The target was an IPExxxVDY family protein from Bacteroidota: MQSLFTAEELELSYPIIHGVVSSSHPVTLGFVLSQHPDFDVELYDDVVNYSKDSLHVAYRIKYLEDDTKCLLIKNKGTKELLYKKYKQVDYLICAMNEEEINTEIIEIIRKLSGIMICFALDNPNQKEILNFMQLQ

The starting binder was a nanobody (VHH) of 120 residues: DVQLVESGGGLVQAGGSLGLSCAASGTTLRIYAAGWYRQAPGKQREMVATSKGDGTLDYADSAKGRFTISRDNAKNTVYLQMNSLKPEDTAVYYCNYYLGPSLGPFDRYWGQGTQVTVSS

Here is the predicted structure of the unmutated complex.
């Protein structure tokens, strides 16, 4: 289902997306995340790109200290990359429900076994943001 | 053309040591992150040791206390010192680099592998 919000309406609540580089399979990464005592992790519905022809595996991560949540989304889907500018990025950490990501979540993920690089990505431009609007 | 060349593999008796190296040539880009992975016959490739983008080190449980990863950024070279080797360490060892400008995009590269065989 498409978001009811336009790209302009999301700009004020549009949080930084982080890229994760890892050789771990999505199932293995989900397990490593779920083993961390500060996270409650569950498989999320596949994220669908704007064109509705690519499905992307996703996990919801809840930070137990403050109940904030984010999504870990596989960048390469069934047909295309969700964030095409960053083809080297294996996973995207995205805010959901207009919440900013607690930076402690990012620091925890960066230290996990199998995570090579975790870094802030440039903000999506108007075309790129279409793939992310439904997450708010 | 970027090439990663592993060296230092070979045959060693259990309890022995080997030092692996992996040099990147054909580039002046810096190492963002690097790692050593291994694959035994019939097994999936597994992480052994990594030097992450933030400078921290990560080791597989099977390698902790026995293996040490290090790198020399001036030479674009990554090392794996393997001590107290066991027959279960027998595998082809691959290096993996993430190379790029300081804050820009990077690319992922794999070496062709070097055989390590540990005899009892």

The site lay on the target's strand residues Val21, Asp90, Met116, Ile117 and Phe119, the helical Arg110 and Lys111, and neighbouring loops, including Leu112 to Ile115. Numbering runs sequentially along each chain, not by an antibody scheme. Every structure and every effect on binding was computed, from a prediction model's assessment of the interface, and none was measured. Each candidate was made from the running best, initially the starting nanobody, and compared with it.

The first candidate, F106A, removed a CDR3 ring that lay against the target's Val21, Gln88, Ile117 and Phe119. It scored far below the starting design. The model could no longer place the nanobody reliably, probably because a methyl group left this largely hydrophobic patch uncovered.

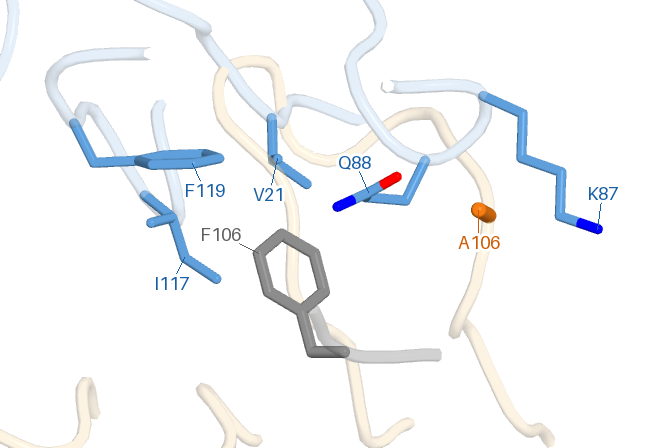
F106A, laid onto the earlier pose, is shown by the target's Val21, Gln88, Ile117 and Phe119, with the old side chain gray, the new one orange and target residues blue. Here and below, any dashes link polar atoms that lie close in one sampled model; only those that persist from model to model count as bonds in the text.

T50I changed a CDR2 threonine that rested on the target's Met116. Predicted affinity was much higher, and this became the running best. Ile50 kept that contact and also reached the target's Gly114. Isoleucine is branched like threonine but larger and without the hydroxyl, which likely made it a better neighbour for a methionine.

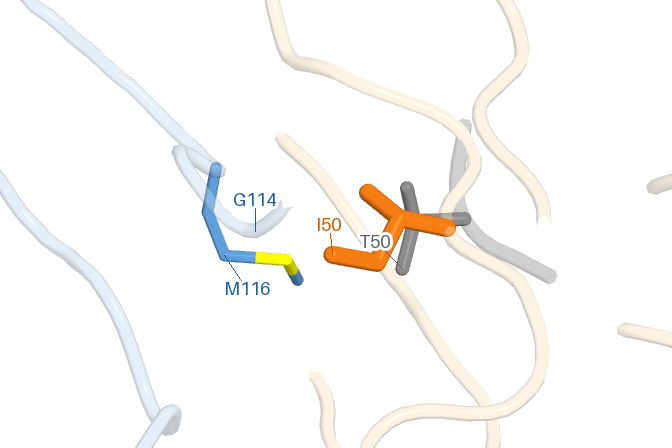
T50I is shown with the target's Gly114 and Met116.

R108F replaced the CDR3 arginine that formed a salt bridge with the target's Asp90. The candidate fell far below the running best. Phe108 did meet the target's Val21, Gln88 and Met116, and other contacts appeared, but the salt bridge was gone, as was the backbone hydrogen bond from the nanobody's Gly53 to Met116. The added packing apparently could not repay those polar losses.

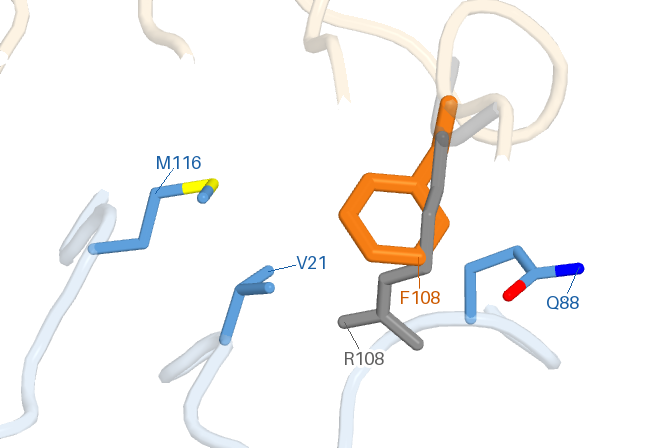
R108F is shown with the target's Val21, Gln88 and Met116, the old binder laid onto the new pose.

Next came K52Q. This CDR2 lysine hydrogen-bonded to the target backbone at Arg110, Lys111, Leu112 and Ile115, and leaned on Ile115. Predicted affinity dropped sharply. Gln52 held on to Leu112 and Ile115 but lost Arg110 and Lys111. Backbone carbonyls left exposed at a helix end suit a positive charge, which a shorter, neutral amide probably could not replace.

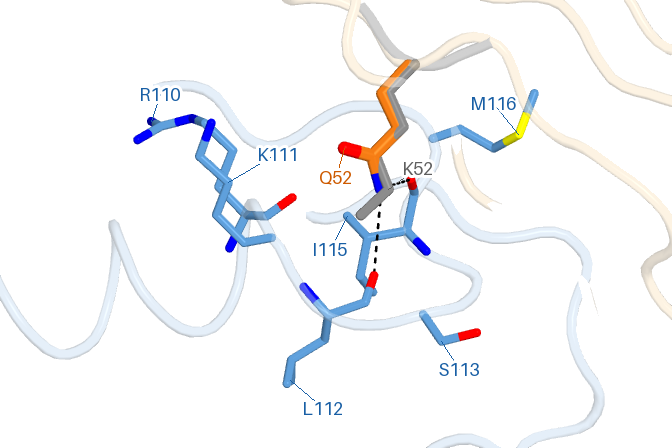
K52Q is shown with the target's Arg110 to Ser113, Ile115 and Met116.

A33L+A34F+K52Y altered the same lysine and two CDR1 alanines: Ala33, against the target's Met116 and Ile117, and Ala34, which only grazed Met116. It scored far lower, with no dependable model of the complex. Losing the lysine could have been enough, although added bulk in CDR1 may have contributed.

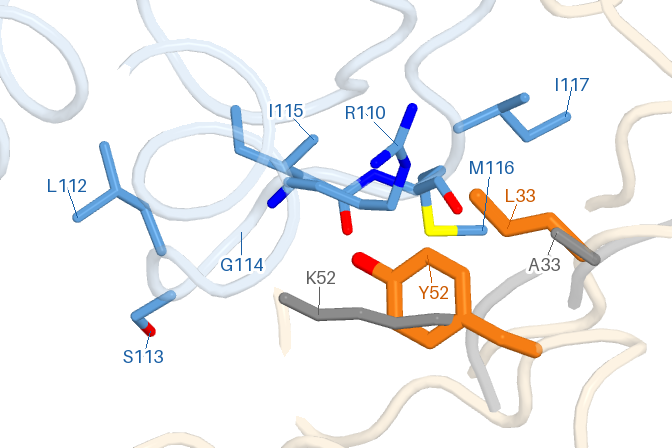
K52Y and A33L, laid onto the earlier pose, are shown with the target's Arg110 and Leu112 to Ile117.

K52F then changed only the lysine that bonded to the target backbone around Leu112. Predicted affinity was again far lower, and the binding mode became uncertain. A phenyl ring cannot donate hydrogen bonds to carbonyls, which fitted the idea that this position needed its charged tip.

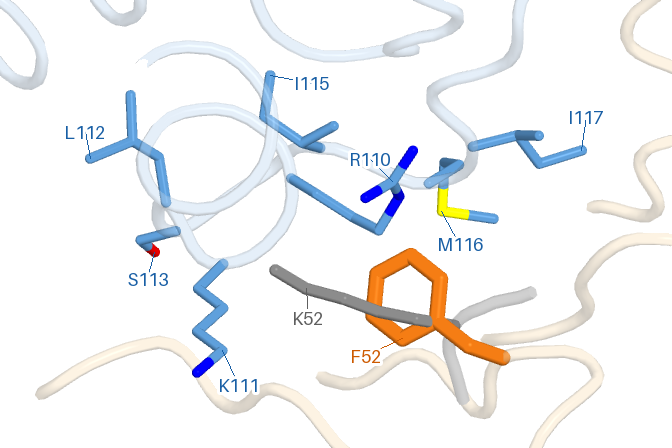
K52F, laid onto the earlier pose, is shown with the target's Arg110 to Ser113 and Ile115 to Ile117.

In I50V+F106R+D107A, the isoleucine had covered the target's Gly114 and Met116, the phenylalanine had touched Val21, Ile117 and Phe119, and the CDR3 aspartate had no consistent partner. The combination scored far below the running best and gave no trustworthy pose. Two hydrophobic contacts were disturbed together, so the cost could not be assigned to one mutation.

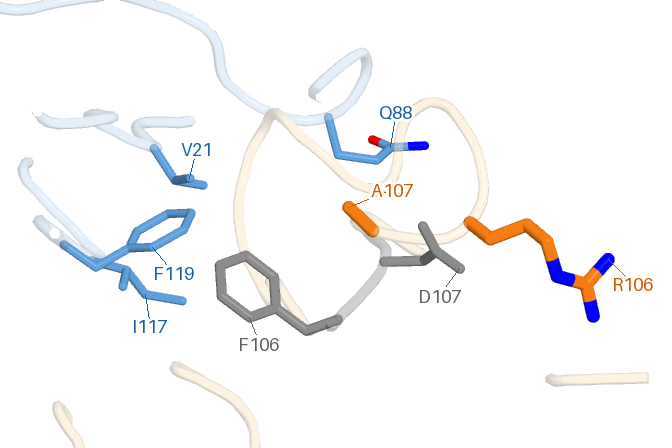
F106R and D107A, laid onto the earlier pose, are shown with the target's Val21, Gln88, Ile117 and Phe119.

G53H+Y98L+G104Q spanned CDR2 and CDR3. Gly53 had a backbone-to-backbone hydrogen bond with the target's Met116; Tyr98 lay on Val21, Met116 and Ile117 and hydrogen-bonded to Ser23; Gly104 made no regular contact. This candidate scored above the running best and replaced it. His53 kept the backbone bond and added contact with Ile117, Leu98 retained the tyrosine's hydrophobic partners, and Gln104 reached the target's Lys85 and Tyr86. The nanobody's Leu103 also met Phe119, while its Ala33 and Phe106 let go of Ile117. A broader footprint may explain the gain, but no single mutation could be credited.

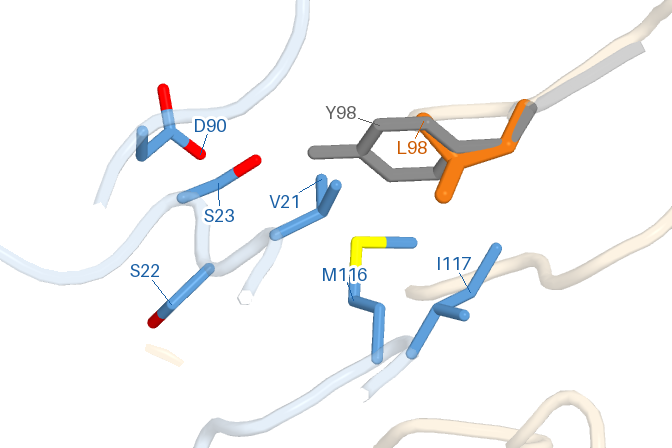
Y98L is shown with the target's Val21, Ser22, Ser23, Asp90, Met116 and Ile117.

D54H+D58P+F106K followed. In CDR2, Asp54 brushed the target's Arg110 and Lys111, and Asp58 hydrogen-bonded to Ser113 and the backbone of Gly114; Phe106 sat on Val21, Gln88 and Phe119. Predicted affinity was much lower, and the model found no convincing placement. Proline could not reproduce the aspartate's bonds and lysine brought charge to a greasy patch, either of which might have been responsible.

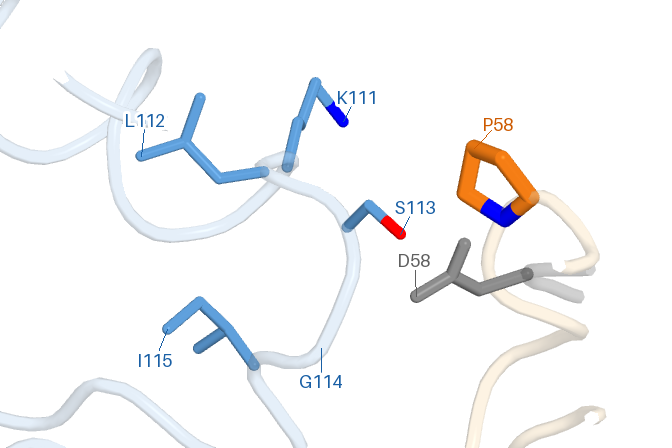
D58P, laid onto the earlier pose, is shown with the target's Lys111 to Ile115.

L98F put a ring back where the leucine touched the target's Val21, Met116 and Ile117. It scored far below the running best. Phe98 had the same partners and some contacts were gained elsewhere, but the nanobody's His53 lost its backbone bond to Met116. Tyrosine had been accommodated here alongside Gly53, so a ring may have been too bulky only in this newer setting.

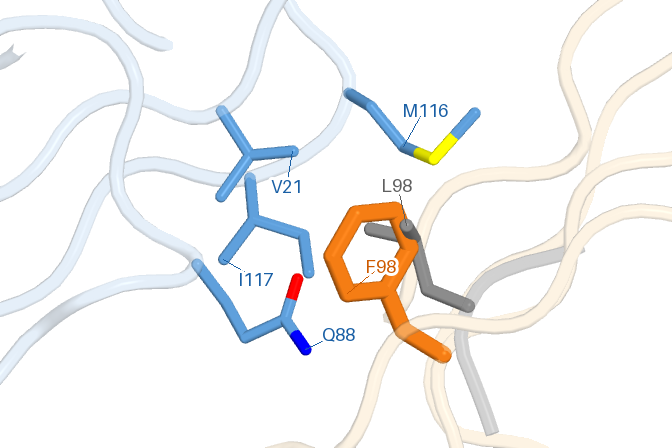
L98F is shown with the target's Val21, Gln88, Met116 and Ile117.

A33Y enlarged the CDR1 alanine lying against the target's Met116. Predicted affinity fell steeply, and the complex was no longer modelled with confidence. There was probably too little room for a large side chain so close to the target strand, consistent with the earlier candidate carrying leucine here.

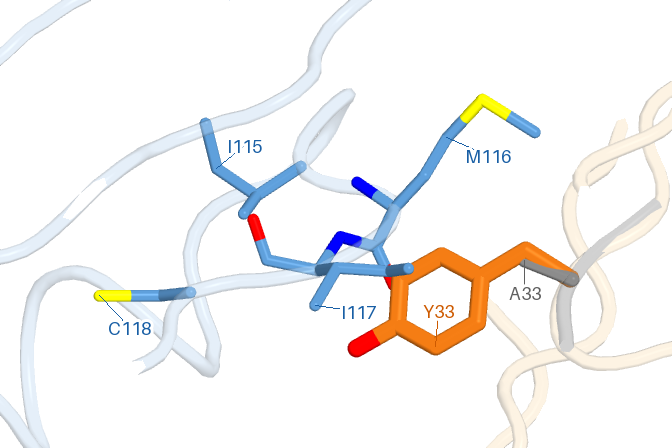
A33Y, laid onto the earlier pose, is shown with the target's Ile115 to Cys118.

Y32Q+G35R+Q104Y changed two CDR1 residues in glancing contact with the target, Tyr32 at Ile117 and Gly35 at Met116, plus the glutamine resting on Lys85 and Tyr86. The result was far below the running best, with an unreliable pose. An arginine crowded in beside Met116 was a plausible cause, though it was not tested alone.

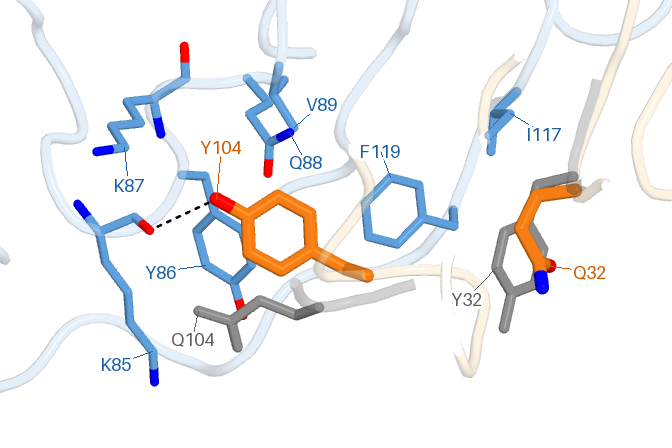
Q104Y and Y32Q are shown with the target's Lys85 to Val89, Ile117 and Phe119.

P105N replaced a CDR3 proline that had no lasting contact with the target. Predicted affinity was higher, and the candidate became the running best. Asn105 itself only skimmed the target's Gln88, but other nanobody residues gained partners: Asn96 met Met116, Phe106 regained Ile117, and Arg108 hydrogen-bonded to Ser23. Lys52 gave up its bond to the Ile115 backbone. The benefit looked indirect, perhaps because removing the proline's constraint let CDR3 settle better.

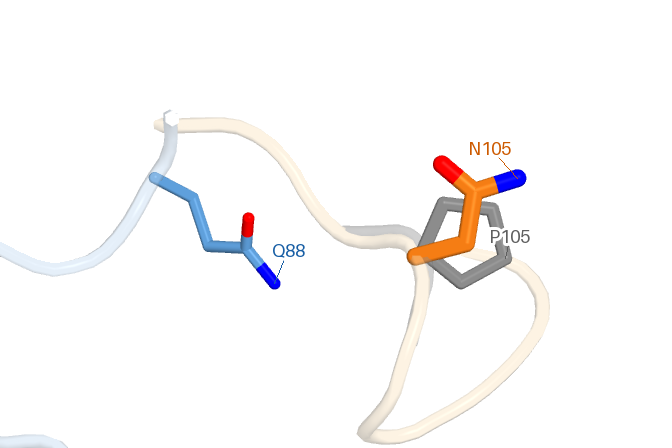
P105N is shown with the target's Gln88.

F106R, now on its own, exchanged the ring covering the target's Val21, Gln88, Ile117 and Phe119. It scored below the running best. Arg106 kept only Phe119, and the nanobody's Asn96 lost Met116, although Lys52 recovered its Ile115 bond. Arginine's long chain could presumably offer some packing, more than alanine had, without matching a broad aromatic face.

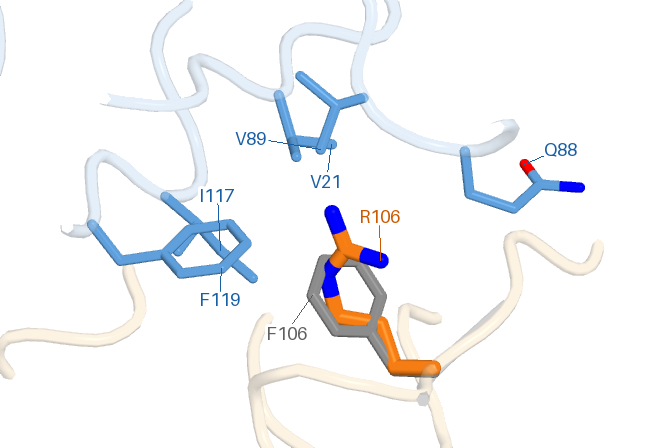
F106R is shown with the target's Val21, Gln88, Val89, Ile117 and Phe119.

G35R+D54Y+L103G involved the glycine near the target's Met116, the aspartate now against Arg110, and the CDR3 leucine on Phe119. Predicted affinity was far lower, and no clear binding mode emerged. This was another poor result with Arg35, but losing the leucine's packing, or an acid beside a basic residue, could also have mattered.

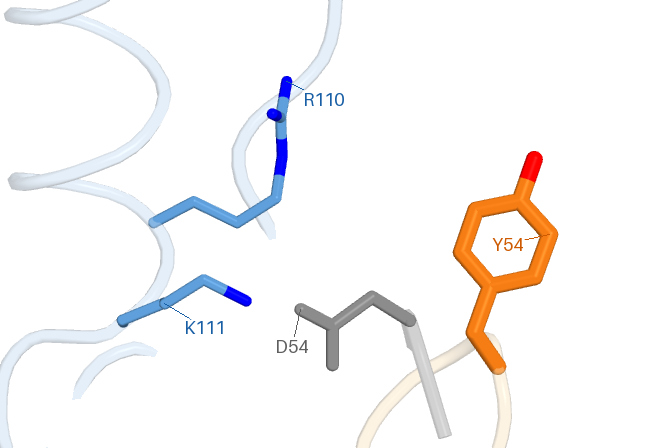
D54Y, laid onto the earlier pose, is shown with the target's Arg110 and Lys111.

In A34V+H53I+F106Q, the alanine had just reached the target's Met116, the histidine had bonded to the Met116 backbone and touched Ile117, and the phenylalanine had spanned Val21, Gln88, Ile117 and Phe119. The candidate scored lower than the running best. Val34 remained marginal, Ile53 lost the backbone bond and scarcely met Ile117, and Gln106 kept only Ile117. The nanobody's Gln104 shifted from Tyr86 to Phe119, and Asn96 lost a hydrogen bond to Ser23. Weaker contacts at both 53 and 106 probably contributed.

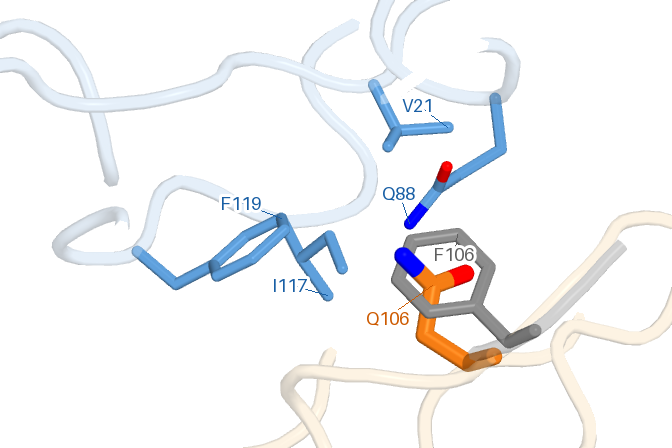
F106Q is shown with the target's Val21, Gln88, Ile117 and Phe119.

A33R+I50V+L98P changed three residues that all touched the target's Met116, with Ile50 also on Gly114 and Leu98 on Val21 and Ile117. Predicted affinity was much lower, and the nanobody's position was poorly defined. Bulk and charge at 33, a shorter chain at 50 and a proline at 98 could each have spoiled the fit around the methionine.

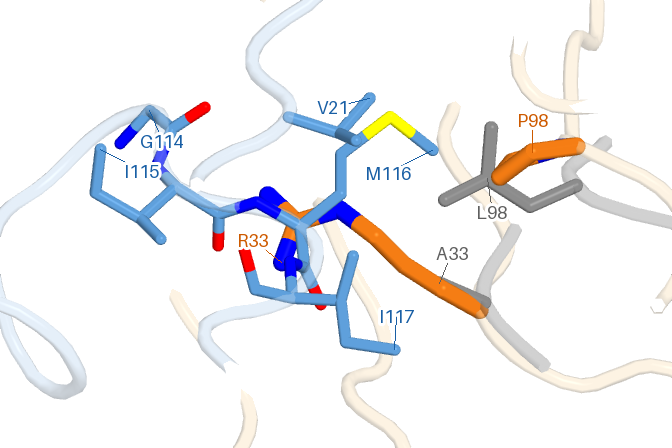
A33R and L98P, laid onto the earlier pose, are shown with the target's Val21 and Gly114 to Ile117.

The best design overall carried T50I+G53H+Y98L+G104Q+P105N. It scored far above the starting nanobody and had a confidently predicted interface.

Its sequence was: DVQLVESGGGLVQAGGSLGLSCAASGTTLRIYAAGWYRQAPGKQREMVAISKHDGTLDYADSAKGRFTISRDNAKNTVYLQMNSLKPEDTAVYYCNYLLGPSLQNFDRYWGQGTQVTVSS

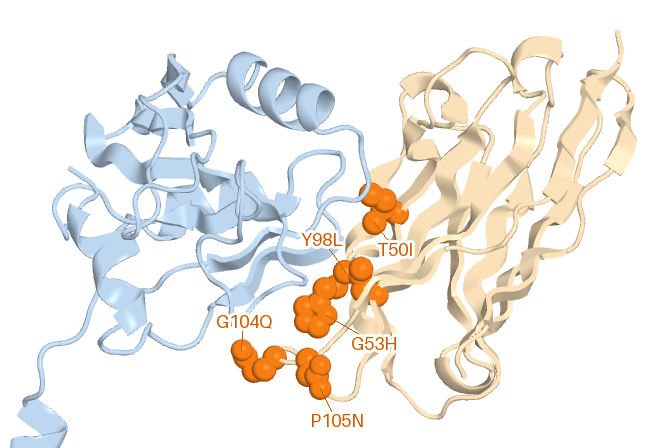
The whole final complex is shown with the target pale blue, the binder pale orange and the side chains that differ from the start as orange spheres.

The predictions favored a close hydrophobic fit over the target's Val21, Met116, Ile117 and Phe119. On the nanobody, that meant phenylalanine at 106, isoleucine rather than threonine at 50, leucine rather than phenylalanine at 98, and a small residue at 33, with Leu103 also covering Phe119.

Around this core, they favored specific polar partners: the nanobody's Lys52 for the target backbone at Arg110 to Leu112, Arg108 for Asp90 and Ser23, and a backbone hydrogen bond from position 53 to Met116. Every candidate modelled without that backbone bond scored lower. The nanobody's Asp58 bonded to Ser113 and Gly114, and its Gln104 to Tyr86, though neither was changed alone. At 105, asparagine was preferred to proline despite making little contact itself.

The changes to avoid, by these predictions, were shrinking Phe106 or making it polar, replacing Lys52 or Arg108 with neutral residues, and crowding Met116 with large side chains at 33 and possibly 35.